User: How can a binder cover a surface where acidic side chains lie among hydrophobic ones, when burying a charge means stripping away its water? That is the problem on the strands and loops of this DUF2283 domain-containing protein, and my binder is a nanobody.

Target: MNNKVVYDYDRQGDSLFIYCVDDYEYEVSLELDNDVILDIDKDGKPVAFEFLNASKIFNLDKSHFNNLTKITIQSIITEDAINLKVKLAVPVHNKTQTFGMNRITTNLNGIPAIEYELVTA

Starting nanobody: EVQLVESGGGVVQPGGSLRLSCAASGFTISNKVLYWYRQAAGIERELIASIFSGGSTSYVDSVKGRFTISRDNSENTMYLQMNSLRAEDTGLYYCATIIFPDNRPLGVWGQGTLVTVSS

Co-folded model of the target and the binder:
Amino acid sequence: MNNKVVYDYDRQGDSLFIYCVDDYEYEVSLELDNDVILDIDKDGKPVAFEFLNASKIFNLDKSHFNNLTKITIQSIITEDAINLKVKLAVPVHNKTQTFGMNRITTNLNGIPAIEYELVTA
Amino acid sequence: EVQLVESGGGVVQPGGSLRLSCAASGFTISNKVLYWYRQAAGIERELIASIFSGGSTSYVDSVKGRFTISRDNSENTMYLQMNSLRAEDTGLYYCATIIFPDNRPLGVWGQGTLVTVSS
């Protein structure tokens, strides 16, 4: 399975959008949390993640979201819950620093464990 | 043409009410999360309310209990009912969503409708 992603940051909305490189057929957006949305394709596969208020979620100034060098998304799924862990790597003062978030939400759709990496051109 | 158009803004006294509309064209809202943002002068835009495809809603604390977001999928329109308005609610109000042309995400914004709360 190809788990590579790309991202887009909308500074006006403070929204970070991370989505699969491969073609997919989007079907619906589901709430994982108030600020975290999961985008599902027609086969029930998660294909994108939306993070509203991204600067607050990741404790990262908005100016840095265009300089991400790596994105890691891990989820641990049980019958009752999804534990989502996201790490963003960004260069700050000639050092790569990592900023992250964790969320636990109700697992309404049995979402599988996923790890994503940023695909650079 | 893909578009969101806000309407219903105006001048109102403190304690008053307004109902904003956001009409979508060129796409269907029924499967999307829809957002209201506001922007006061000198401040960056702020997400204030969301409504999910299943109908659940989320609000920032400053509007909780006073504002109600809703959607009418048959009219392809979402609304923001704003009650007990305060001077701090003054600003431009934008609706927004994400669409998937060619199955790639694209943010869509309206041009905004002005709400002024003053005596």
């Amino acid at each position: 399975m190809n788990n590579k992603v790309v991202y887009d940051y909308d500074r006006q909305g403070d929204s970070l959008f991370i989505y699969c490189v491969d073609d997919y057929e989007y079907e619906v957006s589901l709430e994982l949390d108030n600020d975290v949305i999961l985008d599902i394709d027609k086969d029930g596969k998660p294909v994108a993640f939306e993070f509203l208020n991204a600067s607050k979620i990741f404790n990262l100034d908005k100016s840095h979201f265009n300089n991400l060098t790596k994105i890691t998304i891990q989820s641990i799924i049980t019958e009752d819950a999804i534990n989502l862990k996201v790490k963003l790597a960004v260069p700050v003062h000639n050092k790569t620093q990592t900023f992250g978030m964790n969320r636990i939400t109700t697992n309404l759709n049995g979402i599988p464990a996923i790890e994503y990496e940023l695909v650079t051109a | 043409e893909v578009q969101l158009v806000e309407s219903g803004g105006g001048v109102v006294q403190p304690g008053g009410s307004l109902r904003l509309s956001c009409a979508a064209s060129g796409f269907t809202i029924s499967n999307k999360v829809l957002y209201w943002y506001r922007q006061a002068a000198g401040i960056e835009r702020e997400l204030i309310a969301s409504i999910f495809s299943g109908g659940s809603t989320s609000y920032v604390d400053s509007v909780k209990g006073r504002f109600t977001i809703s959607r009418d999928n048959s009219e392809n329109t979402m609304y923001l009912q704003m009650n007990s308005l305060r001077a701090e609610d003054t600003g431009l109000y934008y609706c927004a969503t994400i669409i998937f042309p060619d199955n790639r995400p694209l943010g869509v914004w309206g041009q905004g409708t002005l709400v002024t709360v003053s005596s």

Advisor: Each edit has to be weighed for both shape and polarity. All structures and binding effects here are computed, not measured. Numbering runs sequentially along each chain and follows no antibody scheme.

User: Binder Ile98, in CDR3, rests against target Phe17 and Glu50. Would I98R strengthen the grip?

Advisor: Yes, predicted binding strengthens, and this mutant becomes the current lead. Arg98 keeps both contacts and adds a salt bridge to Glu50, probably giving that acid a partner that isoleucine cannot supply.

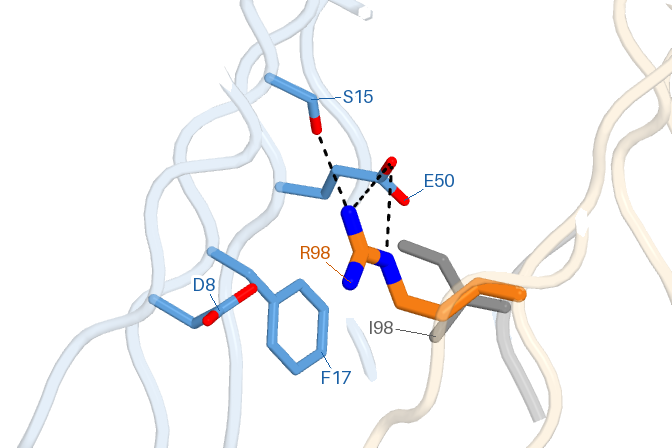
I98R, with the old side chain gray, the new one orange, and target Asp8, Ser15, Phe17 and Glu50 blue. These views use one predicted model apiece and draw its polar contacts as dashes; the discussion ignores those that don't recur across predictions.

User: Binder Pro105, in CDR3, lies against target Phe17 and Tyr19. Does P105D lose or gain affinity?

Advisor: It loses predicted affinity, so proline stays. Aspartate makes no lasting contact, and a charged group likely suits these aromatic neighbours less than proline's nonpolar ring.

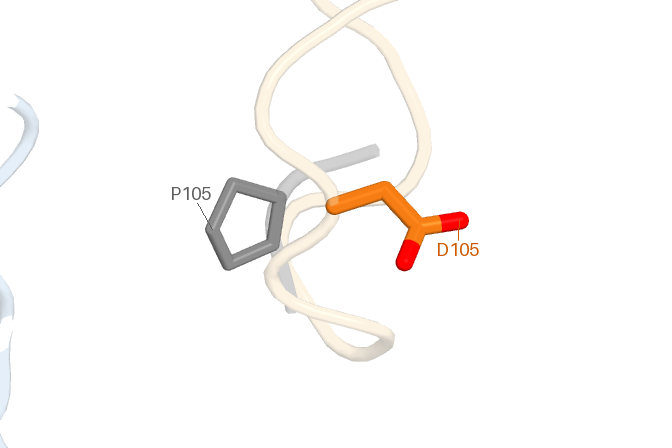
P105D, with the old binder laid onto the new pose and no target residue close enough to draw.

User: Binder Phe52, in CDR2, touches target Glu31 and Ile37. Indicate whether F52Y raises, lowers or preserves binding.

Advisor: It raises predicted binding and joins I98R in the current lead. Tyr52 touches the same two residues, so these contacts alone do not explain the gain.

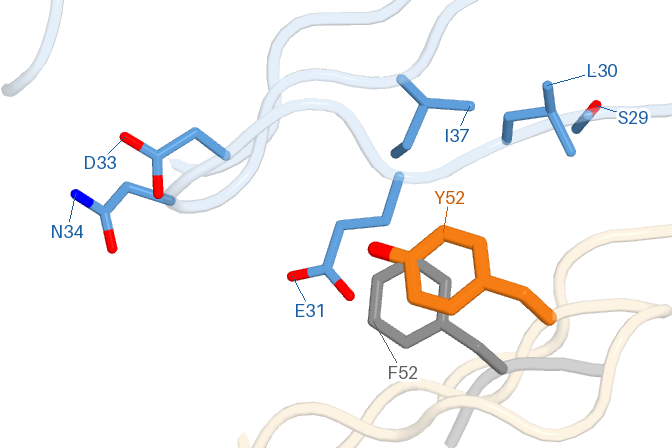
F52Y beside target Glu31, Asn34 and Ile37.

User: In the current lead, Tyr35 in CDR1 touches target Ile37 and Leu52 and hydrogen-bonds to Glu50. Binder Arg98 pairs with target Asp8 and Glu50, hydrogen-bonds to Ser15 and touches Phe17. Is Y35M with R98H better, worse or the same?

Advisor: Better, by prediction, and both edits carry forward. Met35 touches only Leu52, while His98 lies against Phe17 and hydrogen-bonds to Glu50. The smaller pair may fit more comfortably around that acid, though this mutant cannot divide the credit.

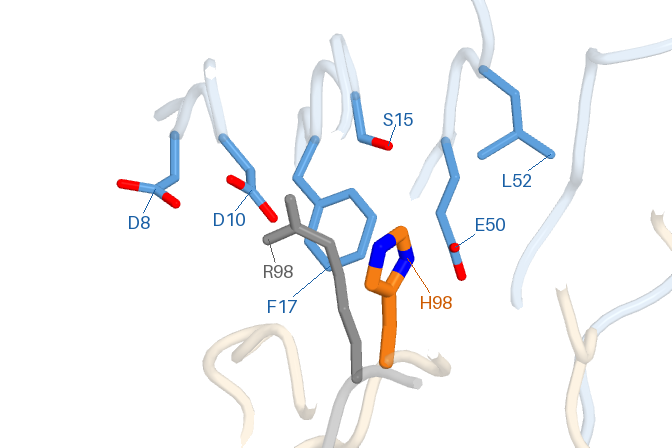
R98H among target Ser15, Phe17, Glu50 and Leu52.

User: Binder Asn103, in CDR3, nestles against target Tyr24, with hydrogen bonds involving both backbones. Does N103F strengthen binding?

Advisor: No, modelled binding gets far weaker, and the edit is dropped. Phe103 finds no stable partner, the pose shifts, and binder Asn31 loses contacts with target Tyr26, Val28 and Ser29. The small amide seems to anchor the binder on this target loop.

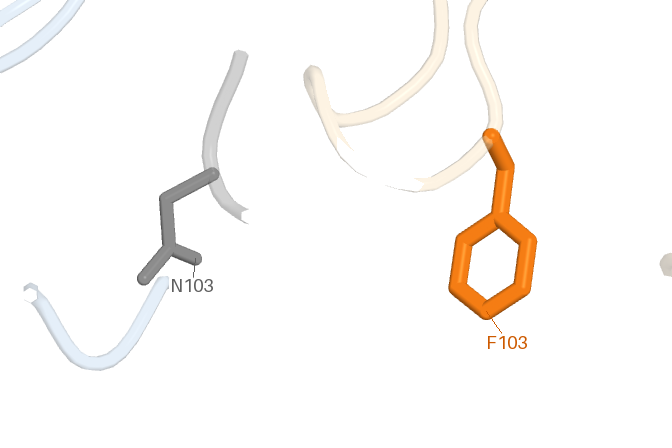
N103F, with the old binder overlaid on the new pose and no target residue near enough to show.

User: Binder Ser58, in CDR2, hydrogen-bonds to target Asn34. Is S58Y expected to enhance or reduce affinity?

Advisor: It is expected to reduce it greatly, so serine stays. Tyr58 leans on Asn34 without that bond, and binder Tyr52 switches its hydrogen bond from the backbone of target Asp35 to that of Asn34. The bulky ring probably disturbs this polar arrangement.

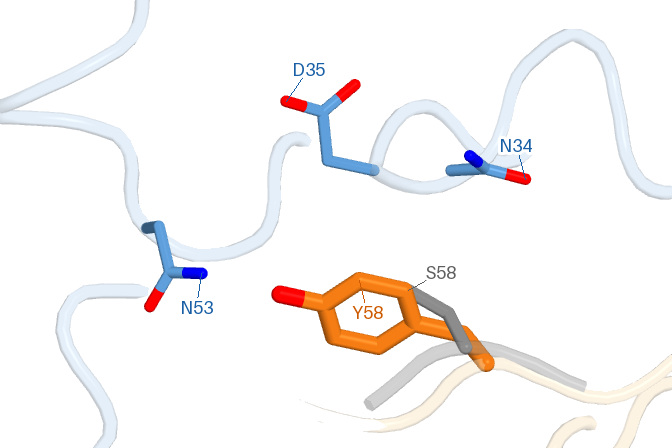
S58Y near target Asn34, Asp35 and Asn53.

User: Binder Ser56, in CDR2, hydrogen-bonds to target Glu31, and binder Asn103 holds target Tyr24. Would S56R with N103I strengthen the grip?

Advisor: No, the predicted grip weakens, and neither edit is kept. Arg56 bonds to target Asn34 instead, and Ile103 has no persistent contact. Losing Tyr24 is a plausible cause, but either edit could contribute.

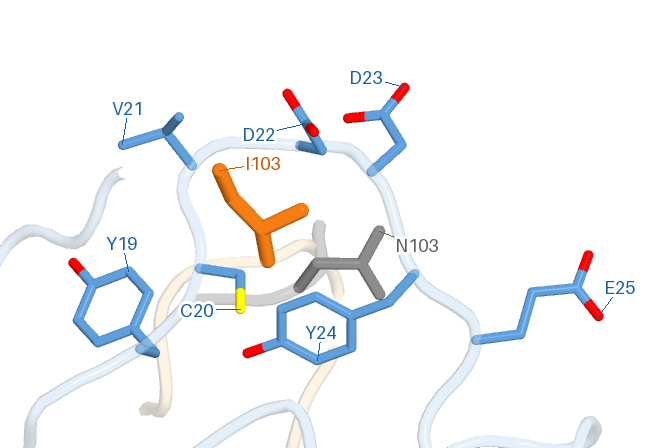
N103I near target Asp23, Tyr24 and Glu25.

User: Binder His98 touches target Phe17 and bonds to Glu50. Does H98I lose or gain affinity against the current lead?

Advisor: It loses a great deal of predicted affinity, so histidine stays. The binder adopts a different pose, with Ile98 against target Ile111 and Pro112. With methionine at binder position 35, neither position can now hydrogen-bond to Glu50, which may make the original pose costly.

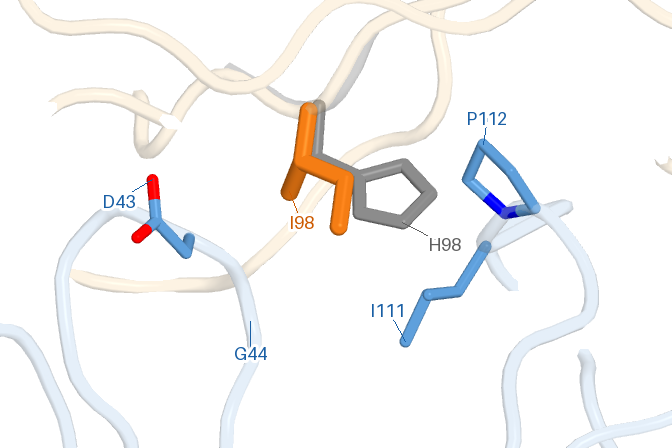
H98I near target Ile111 and Pro112, with the old binder laid onto the new pose.

User: Binder Asn31, in CDR1, touches target Val28 and makes hydrogen bonds involving backbone with target Tyr26, Glu27 and Ser29. Indicate whether N31D raises, lowers or preserves binding.

Advisor: It lowers computed binding sharply and is not kept. Asp31 only grazes Tyr26 and Glu27. Aspartate lacks the amide's hydrogen-bond donor and brings negative charge to an acidic strand, and both probably hurt.

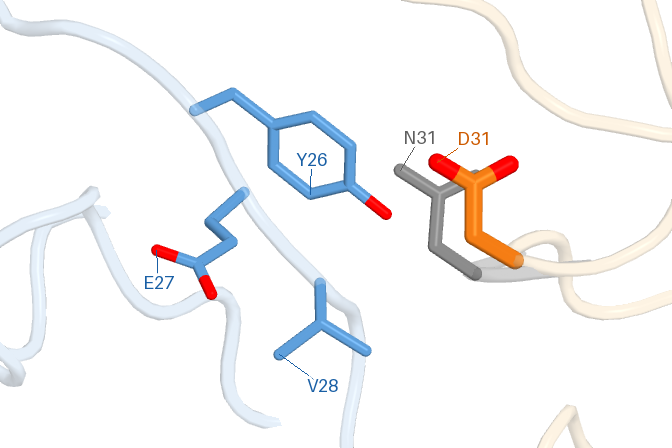
N31D beside target Tyr26, Glu27 and Val28.

User: Binder Tyr52 touches target Glu31 and Ile37 and bonds to the Asp35 backbone, while binder Asn103 holds target Tyr24. Is Y52K with N103D better, worse or the same?

Advisor: Far worse, by prediction, so the current lead stands. Lys52 forms a salt bridge with Glu31 but gives up Ile37 and Asp35. Asp103 keeps a bond to the Tyr24 backbone but sits near target Asp23. Lost packing and charge repulsion may both contribute.

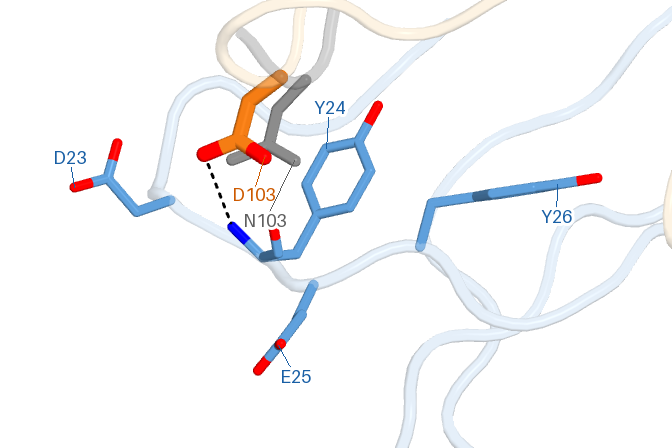
N103D beside target Asp23, Tyr24, Glu25 and Tyr26.

User: Binder Met35 touches target Leu52. Does M35Y strengthen binding?

Advisor: No, predicted binding gets much weaker, so methionine stays. Tyr35 regains target Ile37 and the bond to Glu50, yet binder Tyr52 loses target Asp35 and binder Leu47 loses target Asn53. Methionine therefore matters alongside His98, perhaps because tyrosine crowds its neighbours.

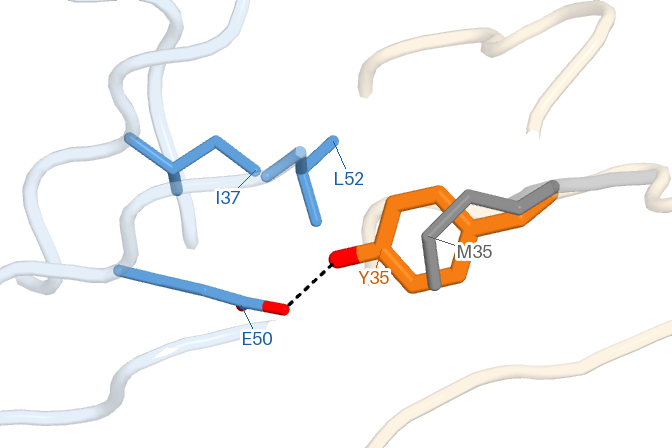
M35Y with target Ile37, Glu50 and Leu52.

User: Binder Tyr52 spans target Glu31, Ile37 and the Asp35 backbone. Is Y52L expected to enhance or reduce affinity?

Advisor: It is expected to reduce it greatly and is dropped. Leu52 still touches Glu31 and Ile37, but the hydrogen bond goes, the pose shifts, and binder Asn31 loses much of its hold. Hydrophobic contact alone seems insufficient here.

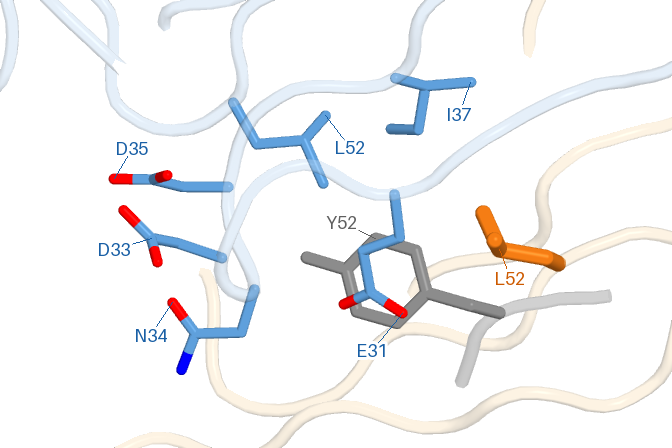
Y52L near target Glu31, Asp35 and Ile37.

User: Binder Asn103 is hydrogen-bonded to target Tyr24. Would N103Y strengthen the grip?

Advisor: No, the modelled grip weakens severely, so asparagine stays. Tyr103 settles on nothing, the pose shifts, and binder Asn31 again loses contacts. A hydroxyl at the end of a large ring apparently cannot replace the compact amide.

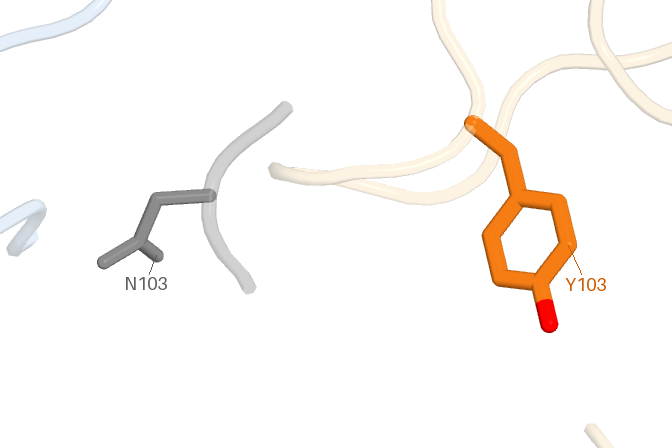
N103Y, with the old binder superimposed on the new pose and no target residue within drawing range.

User: Binder His98 meets target Phe17 and Glu50. Does H98K lose or gain affinity?

Advisor: It loses predicted affinity and is not kept. Lys98 retains Phe17 but hydrogen-bonds to target Ser15 instead of Glu50. Engaging Glu50 seems to matter more than simply carrying a positive charge.

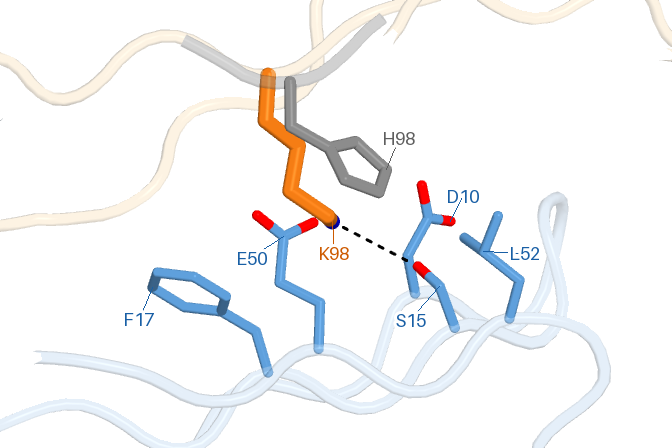
H98K among target Ser15, Phe17 and Glu50.

User: Binder Met35 touches target Leu52, and binder Tyr52 meets target Glu31, Ile37 and Asp35. Indicate whether M35Y with Y52F raises, lowers or preserves binding.

Advisor: It lowers predicted binding sharply, and neither edit is kept. Tyr35 adds target Ile37 and Glu50, while Phe52 keeps its packing without the Asp35 bond. M35Y alone already causes a large loss, so the share of Y52F is unclear.

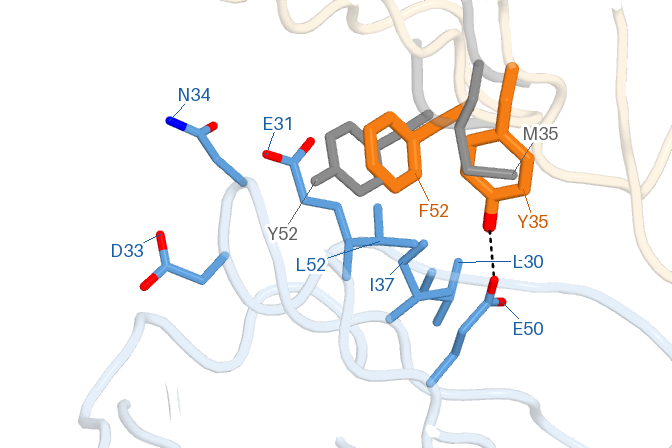
Y52F and M35Y with target Glu31, Ile37, Glu50 and Leu52.

User: In CDR2, binder Tyr52 and Ser53 bond to the backbones of target Asp35 and Ser29, respectively. Is Y52F with S53P better, worse or the same?

Advisor: Far worse, as computed, so the current lead is unchanged. Phe52 still touches target Glu31 and Ile37, but Pro53 has no lasting contact. Removing both hydroxyls probably costs two useful backbone bonds, though their separate effects are unresolved.

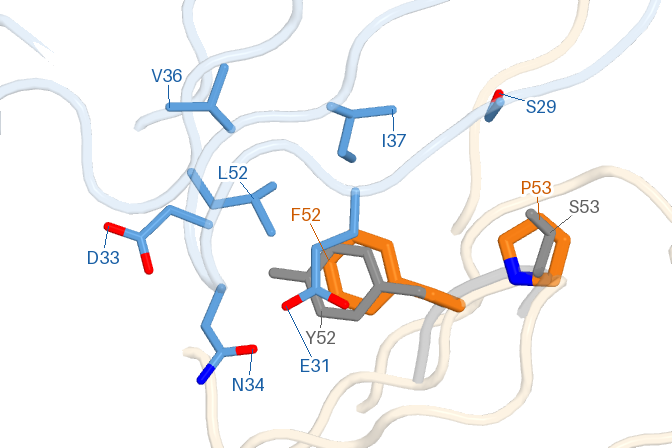
Y52F and S53P near target Ser29, Glu31 and Ile37.

User: Binder Tyr52 covers target Glu31 and Ile37 while reaching Asp35. Does Y52V strengthen binding?

Advisor: No, predicted binding gets far weaker, so tyrosine stays. Val52 touches only Glu31, binder Asn31 loses target Val28 and Ser29, and binder His98 loses target Phe17. Valine is probably too short to fill the space.

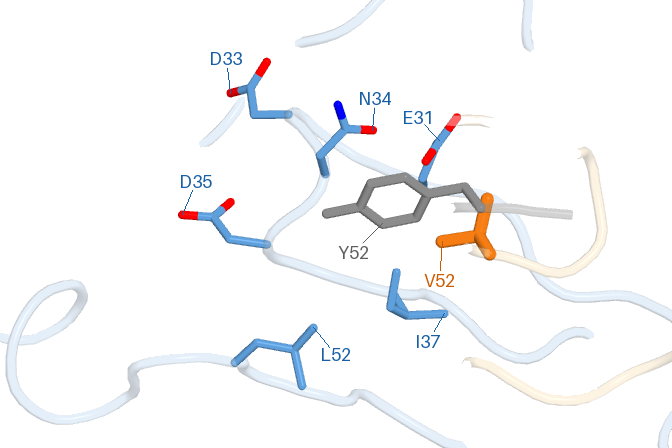
Y52V near target Glu31, Asp35 and Ile37.

User: Which design ranks best overall?

Advisor: The mutant carrying Y35M, F52Y and I98H relative to the start. It is predicted to bind far better than the starting nanobody, with a confidently modelled interface.

Its sequence: EVQLVESGGGVVQPGGSLRLSCAASGFTISNKVLMWYRQAAGIERELIASIYSGGSTSYVDSVKGRFTISRDNSENTMYLQMNSLRAEDTGLYYCATHIFPDNRPLGVWGQGTLVTVSS

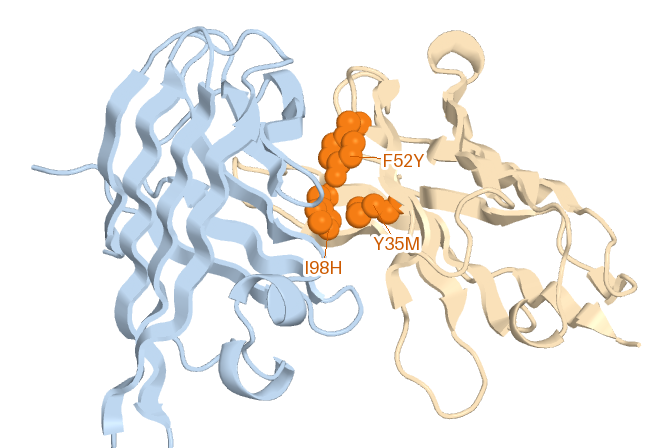
The whole complex, with the target pale blue, the binder pale orange, and side chains that differ from the start as orange spheres.

User: What does this target want from a binder?

Advisor: The predictions favor hydrogen bonds to the target's backbone combined with well-fitted packing. Binder Asn31 and Asn103 supply small, neutral amides for the target's Tyr26 to Ser29 stretch and Tyr24, respectively. Binder position 52 does best with tyrosine, whose ring covers target Glu31 and Ile37 while its hydroxyl reaches the Asp35 backbone.

Binder position 98 favors a side chain that lies against target Phe17 and bonds to Glu50, as histidine does, paired with a flexible Met35 against target Leu52. Binder Pro105 suits the aromatic patch of target Phe17 and Tyr19, and the binder's small, polar Ser58 suits target Asn34.

The predictions disfavor aspartate at binder positions 31 and 105, aromatic rings at 103, tyrosine at 58, aliphatic residues at 52, and tyrosine at 35 alongside His98. Despite the site's acidity, added positive charge is no general remedy and appears to help only when it meets an acid while preserving the surrounding contacts.